Mutating a nanobody against ribosomal protein bS16

The target was the bacterial small ribosomal subunit protein bS16: MVKIRLTRVGAKNKPAYRIVAMDSREPRDGKHLEILGFYDPKTDPATIQLKEERILYWLSQGAQPTDTVLSILKRYGVWDKFLAMKKSAKSSA

The starting binder was a 123-residue nanobody (VHH): QVQLQESGGGLVQAGGSLRVSCAASGRDSRRYIMAWFRQAPGKEREFLAAMNSRGRPVYGDSVRGRFTISRDYAKNSVDLQLDGLRPEDTAVYYCAAFRDTIIATTSSAYSYWGQGTQVTVSS

The predicted pose of the binder on its target:
């Protein structure tokens, strides 16, 4: 099972995060399948990069976002886009 | 409620410069992140630059060093200076806004959009 999760990167006092697709059997700091985004909360401006098309691909394959990732996807409009794609695919089937 | 209107697009020769401007209206528009995107025919909207409410900019990788974003709070406008233009810069340039403290580079994050202004770079 593939999860979409945050992994912490950067120095101890300067954390940043990657959003990754990852096999659920891997430890949280283990090997990831694909980097899907990056979040740096400590800079001004703080930035978030989302590889929207790749996130949508993994979601369509049944990948499960963690609660934190789901909140991010909702905040930045990616989850609503996924739901619209899912509804469209169901109607066509 | 935020409304955005772009201006300043046009035809320019390769190597030339243009300045596109985005006028914002709305009482709280000063608190919004303001961004520029572009869309060439048949392509997805591409993030170019954004500025947070404190005037701190972020640039997309493809335009770093060539484009400069600036914000005029008195005029409530956000401008993008386009230097060293090339034919591949030909696109519709869009202004966008959303209310957040974190700059997002994905177009799906942005709540308000202008109508766009055409920039055409001839060879």

Numbering runs sequentially along each chain and follows no antibody scheme. The structures and binding effects described here, however plausible, were computed and never measured.

The site had two neighbouring parts. One comprised target Tyr39, the loop from Asp44 to Ala46, and the strand from Thr47 to Leu50. The other was largely helical, with Glu52 and Glu53, the stretch from Arg75 to Val78, and Lys81.

In the starting model, the binder's CDR2 met the loop, with Asn52, Arg54 and Arg56 gathered around target Asp44. CDR3 ran along the strand, making main-chain hydrogen bonds through Ile103 and Thr105, while its Ile102 lay against target Tyr39, Ala46, Thr47 and Ile48. Binder Phe98, Ala104 and Ala109 touched target Tyr76, and binder Asp100 formed a salt bridge with target Arg75. Each candidate was made from the working design, meaning the best one up to that point, and compared with it.

1. T106I, in CDR3, ranked better and became the working design. The threonine had rested against target Leu50 and hydrogen-bonded to target Glu52. Isoleucine kept the Leu50 contact but gave up the bond, and binder Ser108 also lost its hydrogen bond to the backbone of target Tyr76. An improvement despite those losses suggested that a larger nonpolar surface beside the leucine was worth more than polar contacts that water could replace.

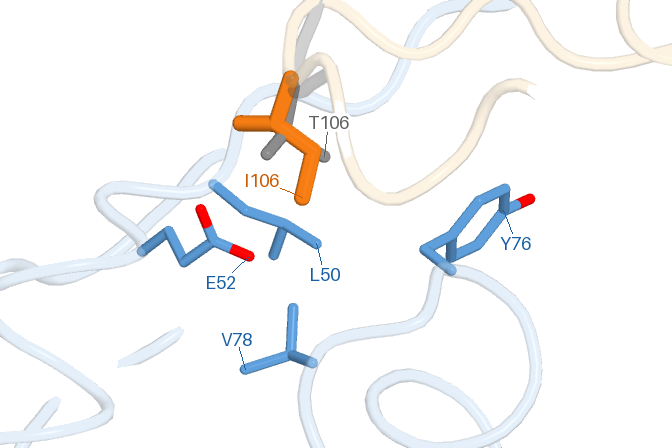
T106I, with the old side chain in gray, the new one in orange, and target Leu50, Glu52, Tyr76 and Val78 in blue. These views use one predicted model apiece and draw its polar contacts as dashes; the text counts only contacts that most of the models share.

2. A104E, also in CDR3, was strongly disfavored by the calculation and was dropped. The alanine's methyl group had sat against target Tyr76, whereas the glutamate variant could not be placed reliably on the target. Probably a long, charged side chain had neither room nor enough water in this spot, though one mutation could not separate size from charge.

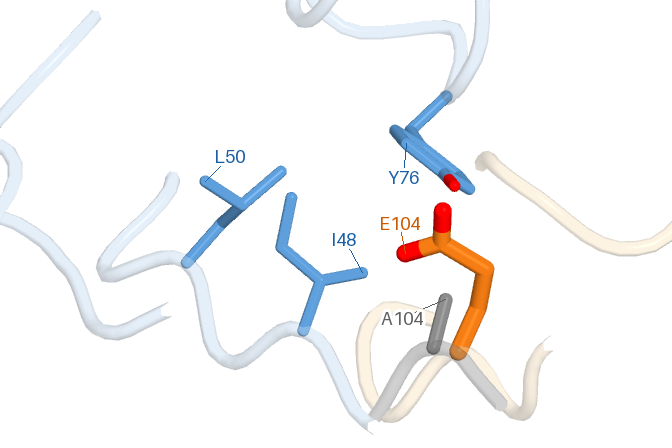
A104E laid onto the earlier design's pose, with target Ile48, Leu50 and Tyr76.

3. A109I, further along CDR3, made the nanobody far less likely to bind, by the model. Ala109 had both touched target Tyr76 and shared a main-chain hydrogen bond with it. No dependable complex emerged with isoleucine. Two backbones that close together may have left little space for a branched side chain, and the alanine stayed.

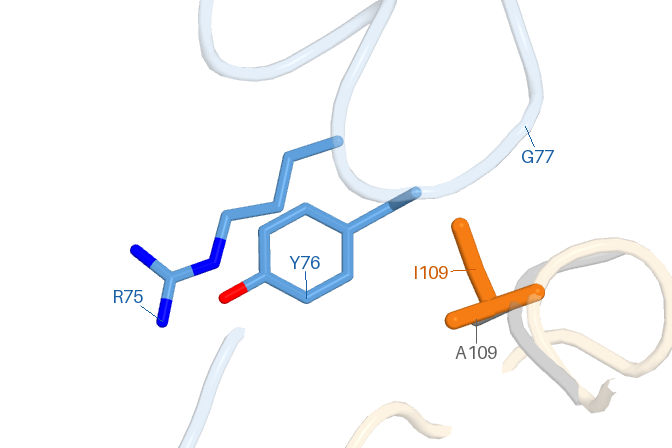
A109I superimposed on the earlier design's pose, beside target Arg75, Tyr76 and Gly77.

4. A109W ranked far worse as well. An indole can stack well against a tyrosine, but in place of the alanine's close fit with target Tyr76 the model gave no trustworthy arrangement to inspect. Taken with the isoleucine result, this pointed to a size limit at position 109, whether the added bulk was aliphatic or aromatic.

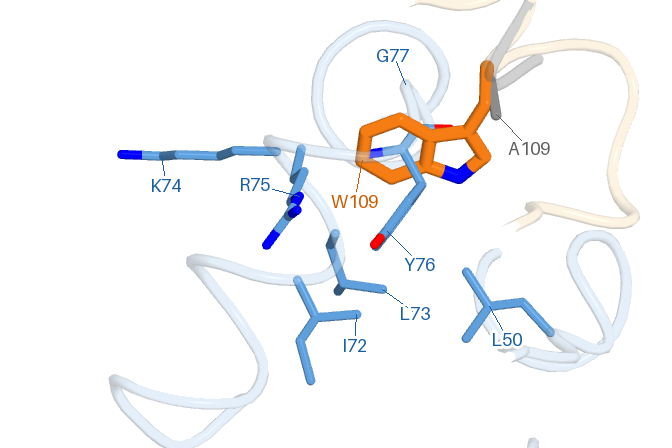
A109W set onto the earlier design's pose, with target Leu50 and Ile72 through Gly77.

5. I103M, in the strand-pairing part of CDR3, was predicted to impair binding and was not kept. Like isoleucine, methionine touched target Pro45 and held the main-chain hydrogen bonds to target Ala46 and Ile48, and it also reached Thr47. However, binder Asn52 lost its contact with Pro45, and binder Val58 lost its own with Thr47. The longer side chain seemed to gain its contact at the expense of its CDR2 neighbours.

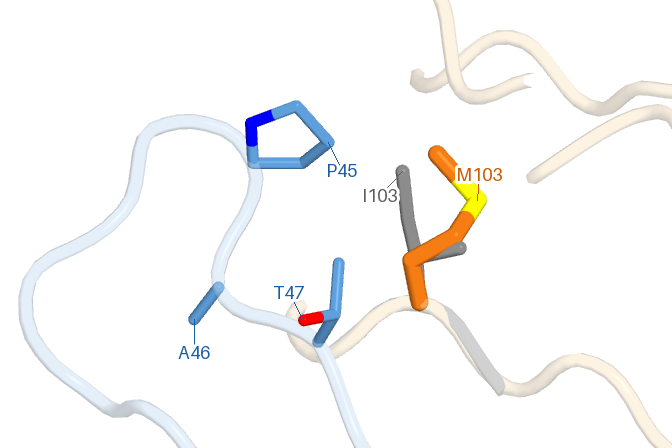
I103M with target Pro45, Ala46 and Thr47.

6. With I103F, the candidate was expected to be a much weaker binder. Phenylalanine likewise preserved the backbone bonds and the contact with target Pro45 while adding Thr47. Binder Asn52 again came away from Pro45, and this time binder Arg56 no longer lay against target Asp44. Both replacements thus appeared to disturb CDR2, the rigid ring perhaps being harder to accommodate, although the contacts alone did not explain the size of the drop. Ile103 was retained.

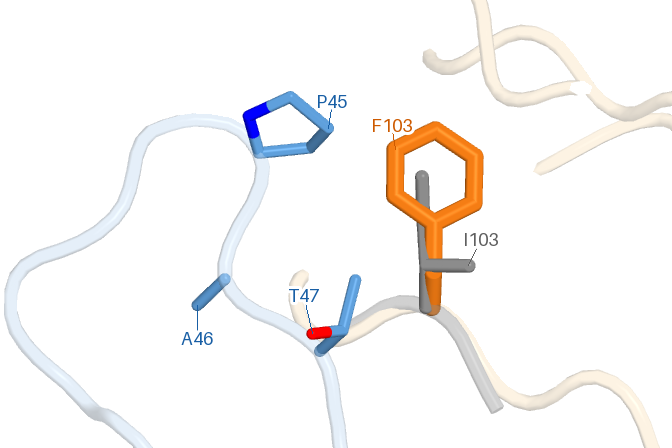
I103F beside target Pro45, Ala46 and Thr47.

7. S108L, in CDR3, left the ranking about the same, so the working design kept its serine. That serine hydrogen-bonded to target Glu52 and touched Gly77. Leucine spread across target Glu52, Gly77, Val78 and Lys81, but the side-chain hydrogen bond disappeared, as did the main-chain bond between binder Ala109 and target Tyr76. The added packing and the lost bonds plausibly cancelled out.

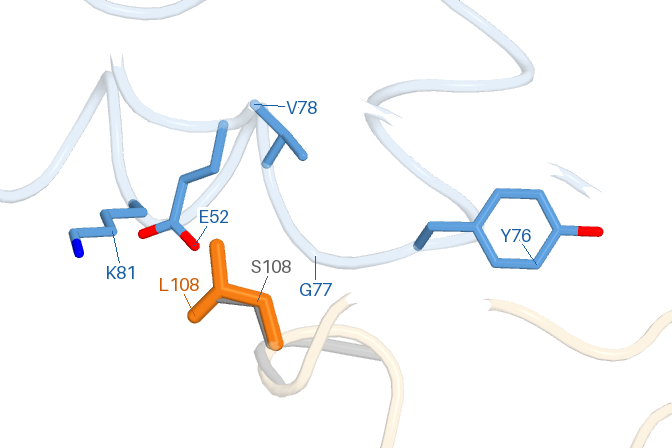
S108L among target Glu52, Tyr76, Gly77, Val78 and Lys81.

8. R54T, in CDR2, ranked worse and was set aside. Arginine had formed a salt bridge with target Asp44, while the short, neutral threonine made no persistent contact with the target. Binder Arg56 also lost its contact with target Pro45. The acidic loop appeared to reward both the reach and the positive charge of Arg54, even with a second arginine nearby.

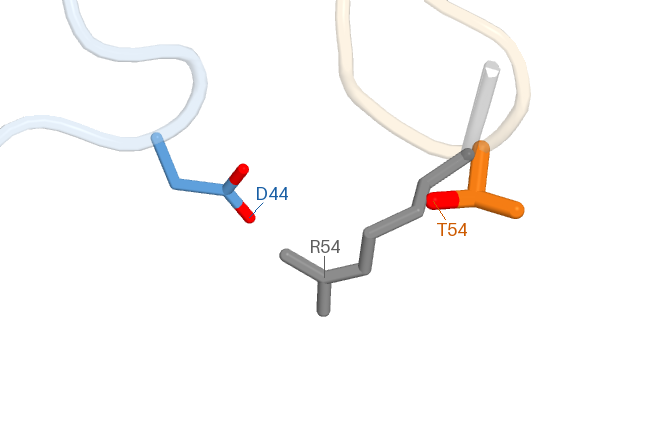
R54T and target Asp44.

9. The CDR2 mutation N52W was disfavored by the calculation. In the working design the asparagine touched target Pro45, and tryptophan did so too. The differences lay around target Asp44: binder Arg54 and Arg56 both lost their salt bridges to it, and Arg56 exchanged its packing there for a main-chain hydrogen bond. The large ring probably displaced the arginines, at a cost that one new bond could not repay. Asn52 remained.

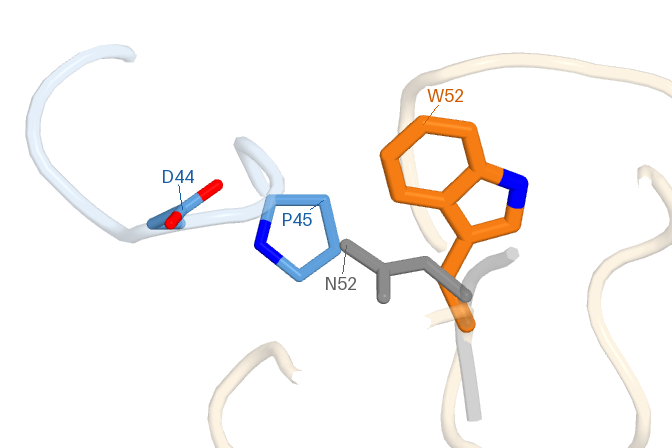
N52W next to target Asp44 and Pro45.

10. A109S, back in CDR3, was predicted to improve binding and joined T106I in the working design. Serine stayed against target Tyr76, and its side chain hydrogen-bonded to that residue's backbone, where alanine had used its main chain. Binder Ile102 also gained a contact with Tyr76. A hydroxyl was presumably small enough to fit where isoleucine and tryptophan had not, and it had a polar partner within reach.

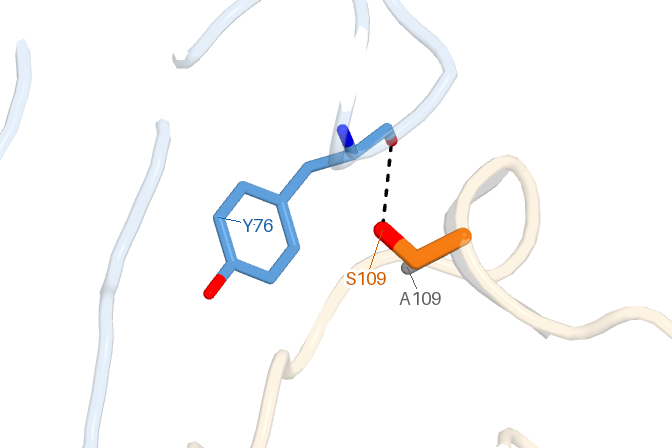
A109S with target Tyr76.

11. I106K ranked far below the new working design. By this stage Ile106 lay against both Leu50 and Glu52 of the target. Lysine could in principle have paired with the glutamate, but the model found no convincing way to seat this candidate. A likely reason was the cost of putting a charge against the nonpolar Leu50.

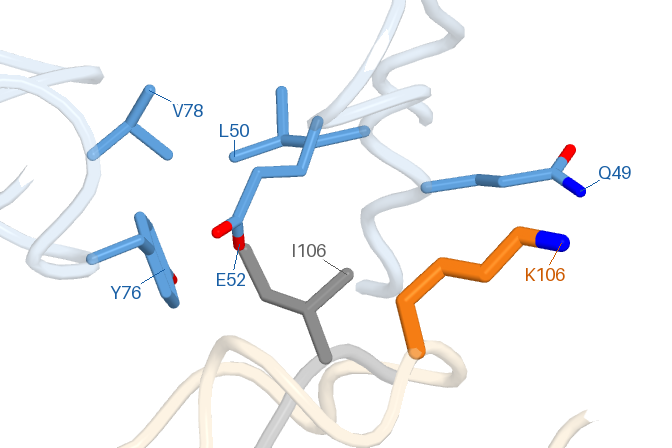
I106K with target Gln49, Leu50, Glu52, Tyr76 and Val78.

12. I106V gave a candidate expected to be a weaker binder, and it was not kept. Valine touched the same target residues, Leu50 and Glu52. Binder Thr105 regained a main-chain hydrogen bond to target Ile48 that had lapsed since the start, while binder Ile102 lost target Tyr76. Being one carbon smaller, valine may simply have covered the patch less fully, consistent with the earlier preference for isoleucine over the valine-sized threonine.

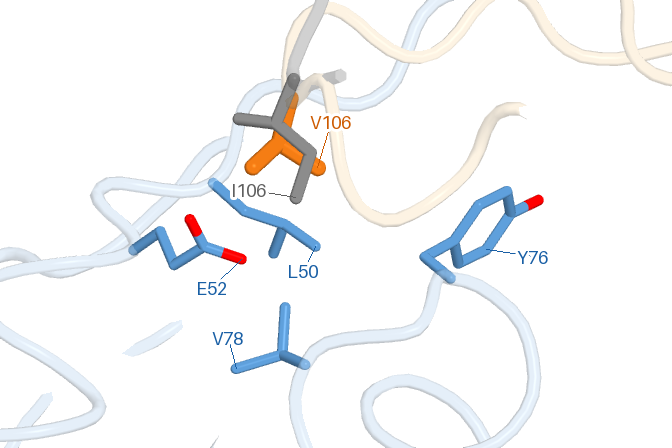
I106V near target Leu50, Glu52, Tyr76 and Val78.

13. I106E was predicted to impair binding severely. Isoleucine's contacts with target Leu50 and Glu52 gave way to a complex too uncertain to interpret. Repulsion from Glu52 may have contributed, but since lysine had also fared badly, the simpler inference was that this position suited neither charge. Ile106 stayed in place.

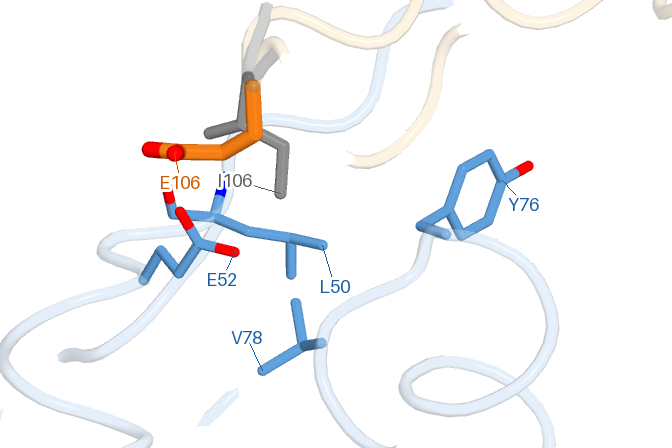
I106E laid onto the earlier design's pose, with target Leu50, Glu52, Tyr76 and Val78.

14. V58L, in CDR2, was favored by the calculation and was carried forward with T106I and A109S. Valine had touched target Pro45 and Thr47, whereas leucine touched only Thr47, so the contacts did not explain the gain. The longer side chain may have fitted more comfortably against the threonine, but that remained conjecture.

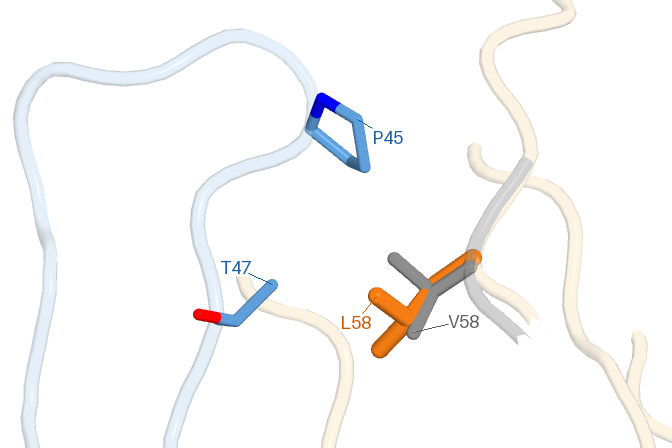
V58L with target Pro45 and Thr47.

15. T101Y, in CDR3, made no appreciable difference to the ranking and was not adopted. Threonine had only grazed target Ala46 and Arg75, and tyrosine did no more despite its size. The position apparently lay at the margin of the interface, where a ring could be tolerated without contributing.

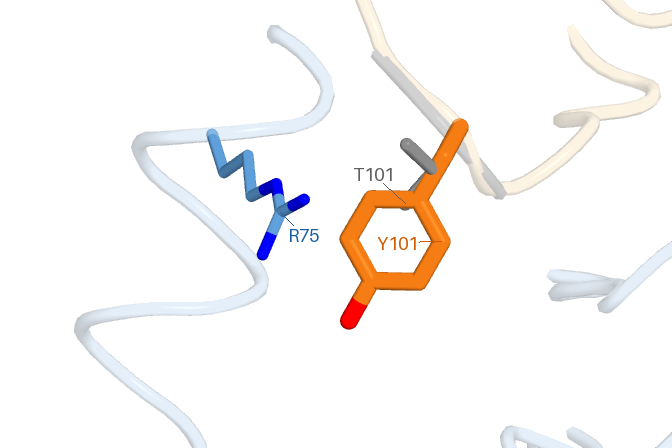
T101Y and target Arg75.

16. R56W, in CDR2, left the candidate much less likely to bind, by the model. The arginine had done two jobs, lying along target Asp44 and Pro45 and forming a salt bridge with the aspartate. With tryptophan, the binder's position on the target was unresolved. Loss of the charge pair, an awkward ring, or both could have been responsible, and Arg56 was kept.

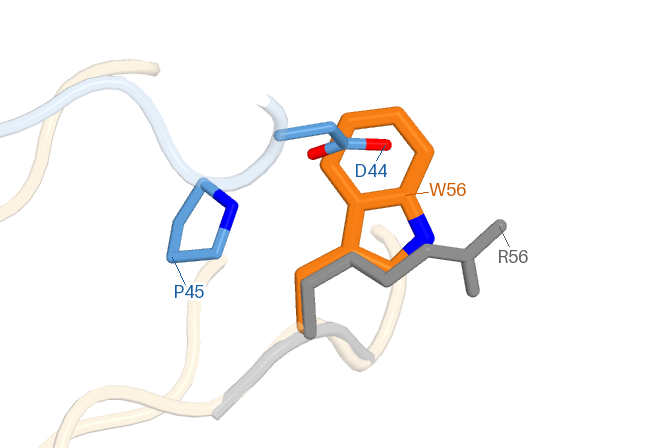
R56W superimposed on the earlier design's pose, beside target Asp44 and Pro45.

17. N52F ranked far worse and left the working design unchanged. In that design, binder Asn52 hydrogen-bonded to target Asp44, which a phenyl ring cannot do, and the variant yielded no reliable binding geometry. Together with N52W, this suggested that aromatic side chains disrupted the polar cluster around the aspartate. Bulk alone could not be the explanation, since the larger tryptophan had cost less, albeit in an earlier working design.

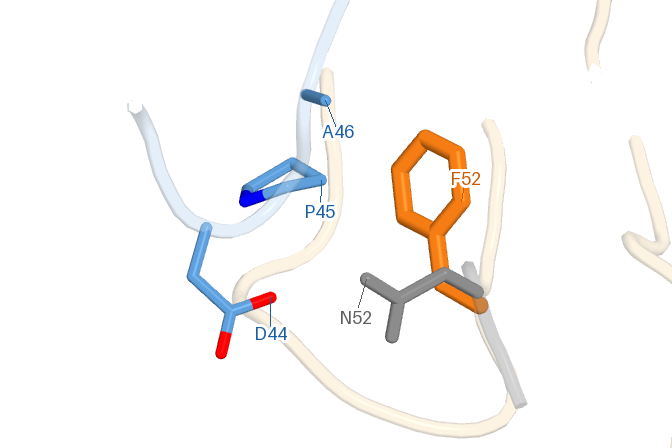
N52F set onto the earlier design's pose, with target Asp44, Pro45 and Ala46.

The best design overall carried V58L, T106I and A109S: QVQLQESGGGLVQAGGSLRVSCAASGRDSRRYIMAWFRQAPGKEREFLAAMNSRGRPLYGDSVRGRFTISRDYAKNSVDLQLDGLRPEDTAVYYCAAFRDTIIATISSSYSYWGQGTQVTVSS

It ranked far better than the starting nanobody, and its interface was predicted with confidence. In this model, binder Ser109 bonded to the backbone of target Tyr76 through both its main chain and its hydroxyl. The contact between binder Ile102 and Tyr76 had not persisted, so it deserved little weight as an explanation.

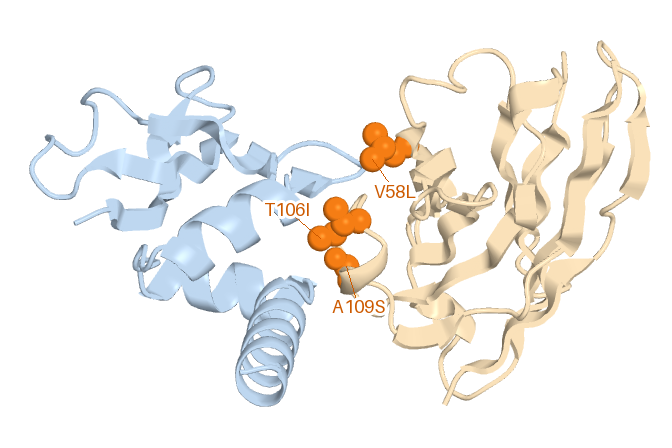
The whole final complex, with the target in pale blue, the binder in pale orange, and the side chains that differ from the start as orange spheres.

At the target's Asp44 loop, the predictions favored a polar, positively charged CDR2: arginines at binder positions 54 and 56 for salt bridges, and a compact asparagine at 52. Along the strand they favored aliphatic side chains, with binder Leu58 against target Thr47, binder Ile103 beside target Pro45 and backbone-paired with Ala46 and Ile48, and binder Ile106 against target Leu50. Next to target Tyr76 they favored small residues, alanine at 104 and serine at 109. Binder Phe98, Asp100 and Ile102 made the same contacts at the end as at the start, but were never varied.

The calculation disfavored aromatic rings at binder positions 52, 56 and 103, methionine at 103, threonine at 54, glutamate at 104, either charge or a smaller side chain at 106, and bulk at 109. Larger residues at 101 and 108 brought no clear benefit. Overall, the predictions favored modest adjustments of fit, about one non-hydrogen atom at a time, that left the salt bridges to target Asp44 and the backbone pairing of binder Ile103 intact.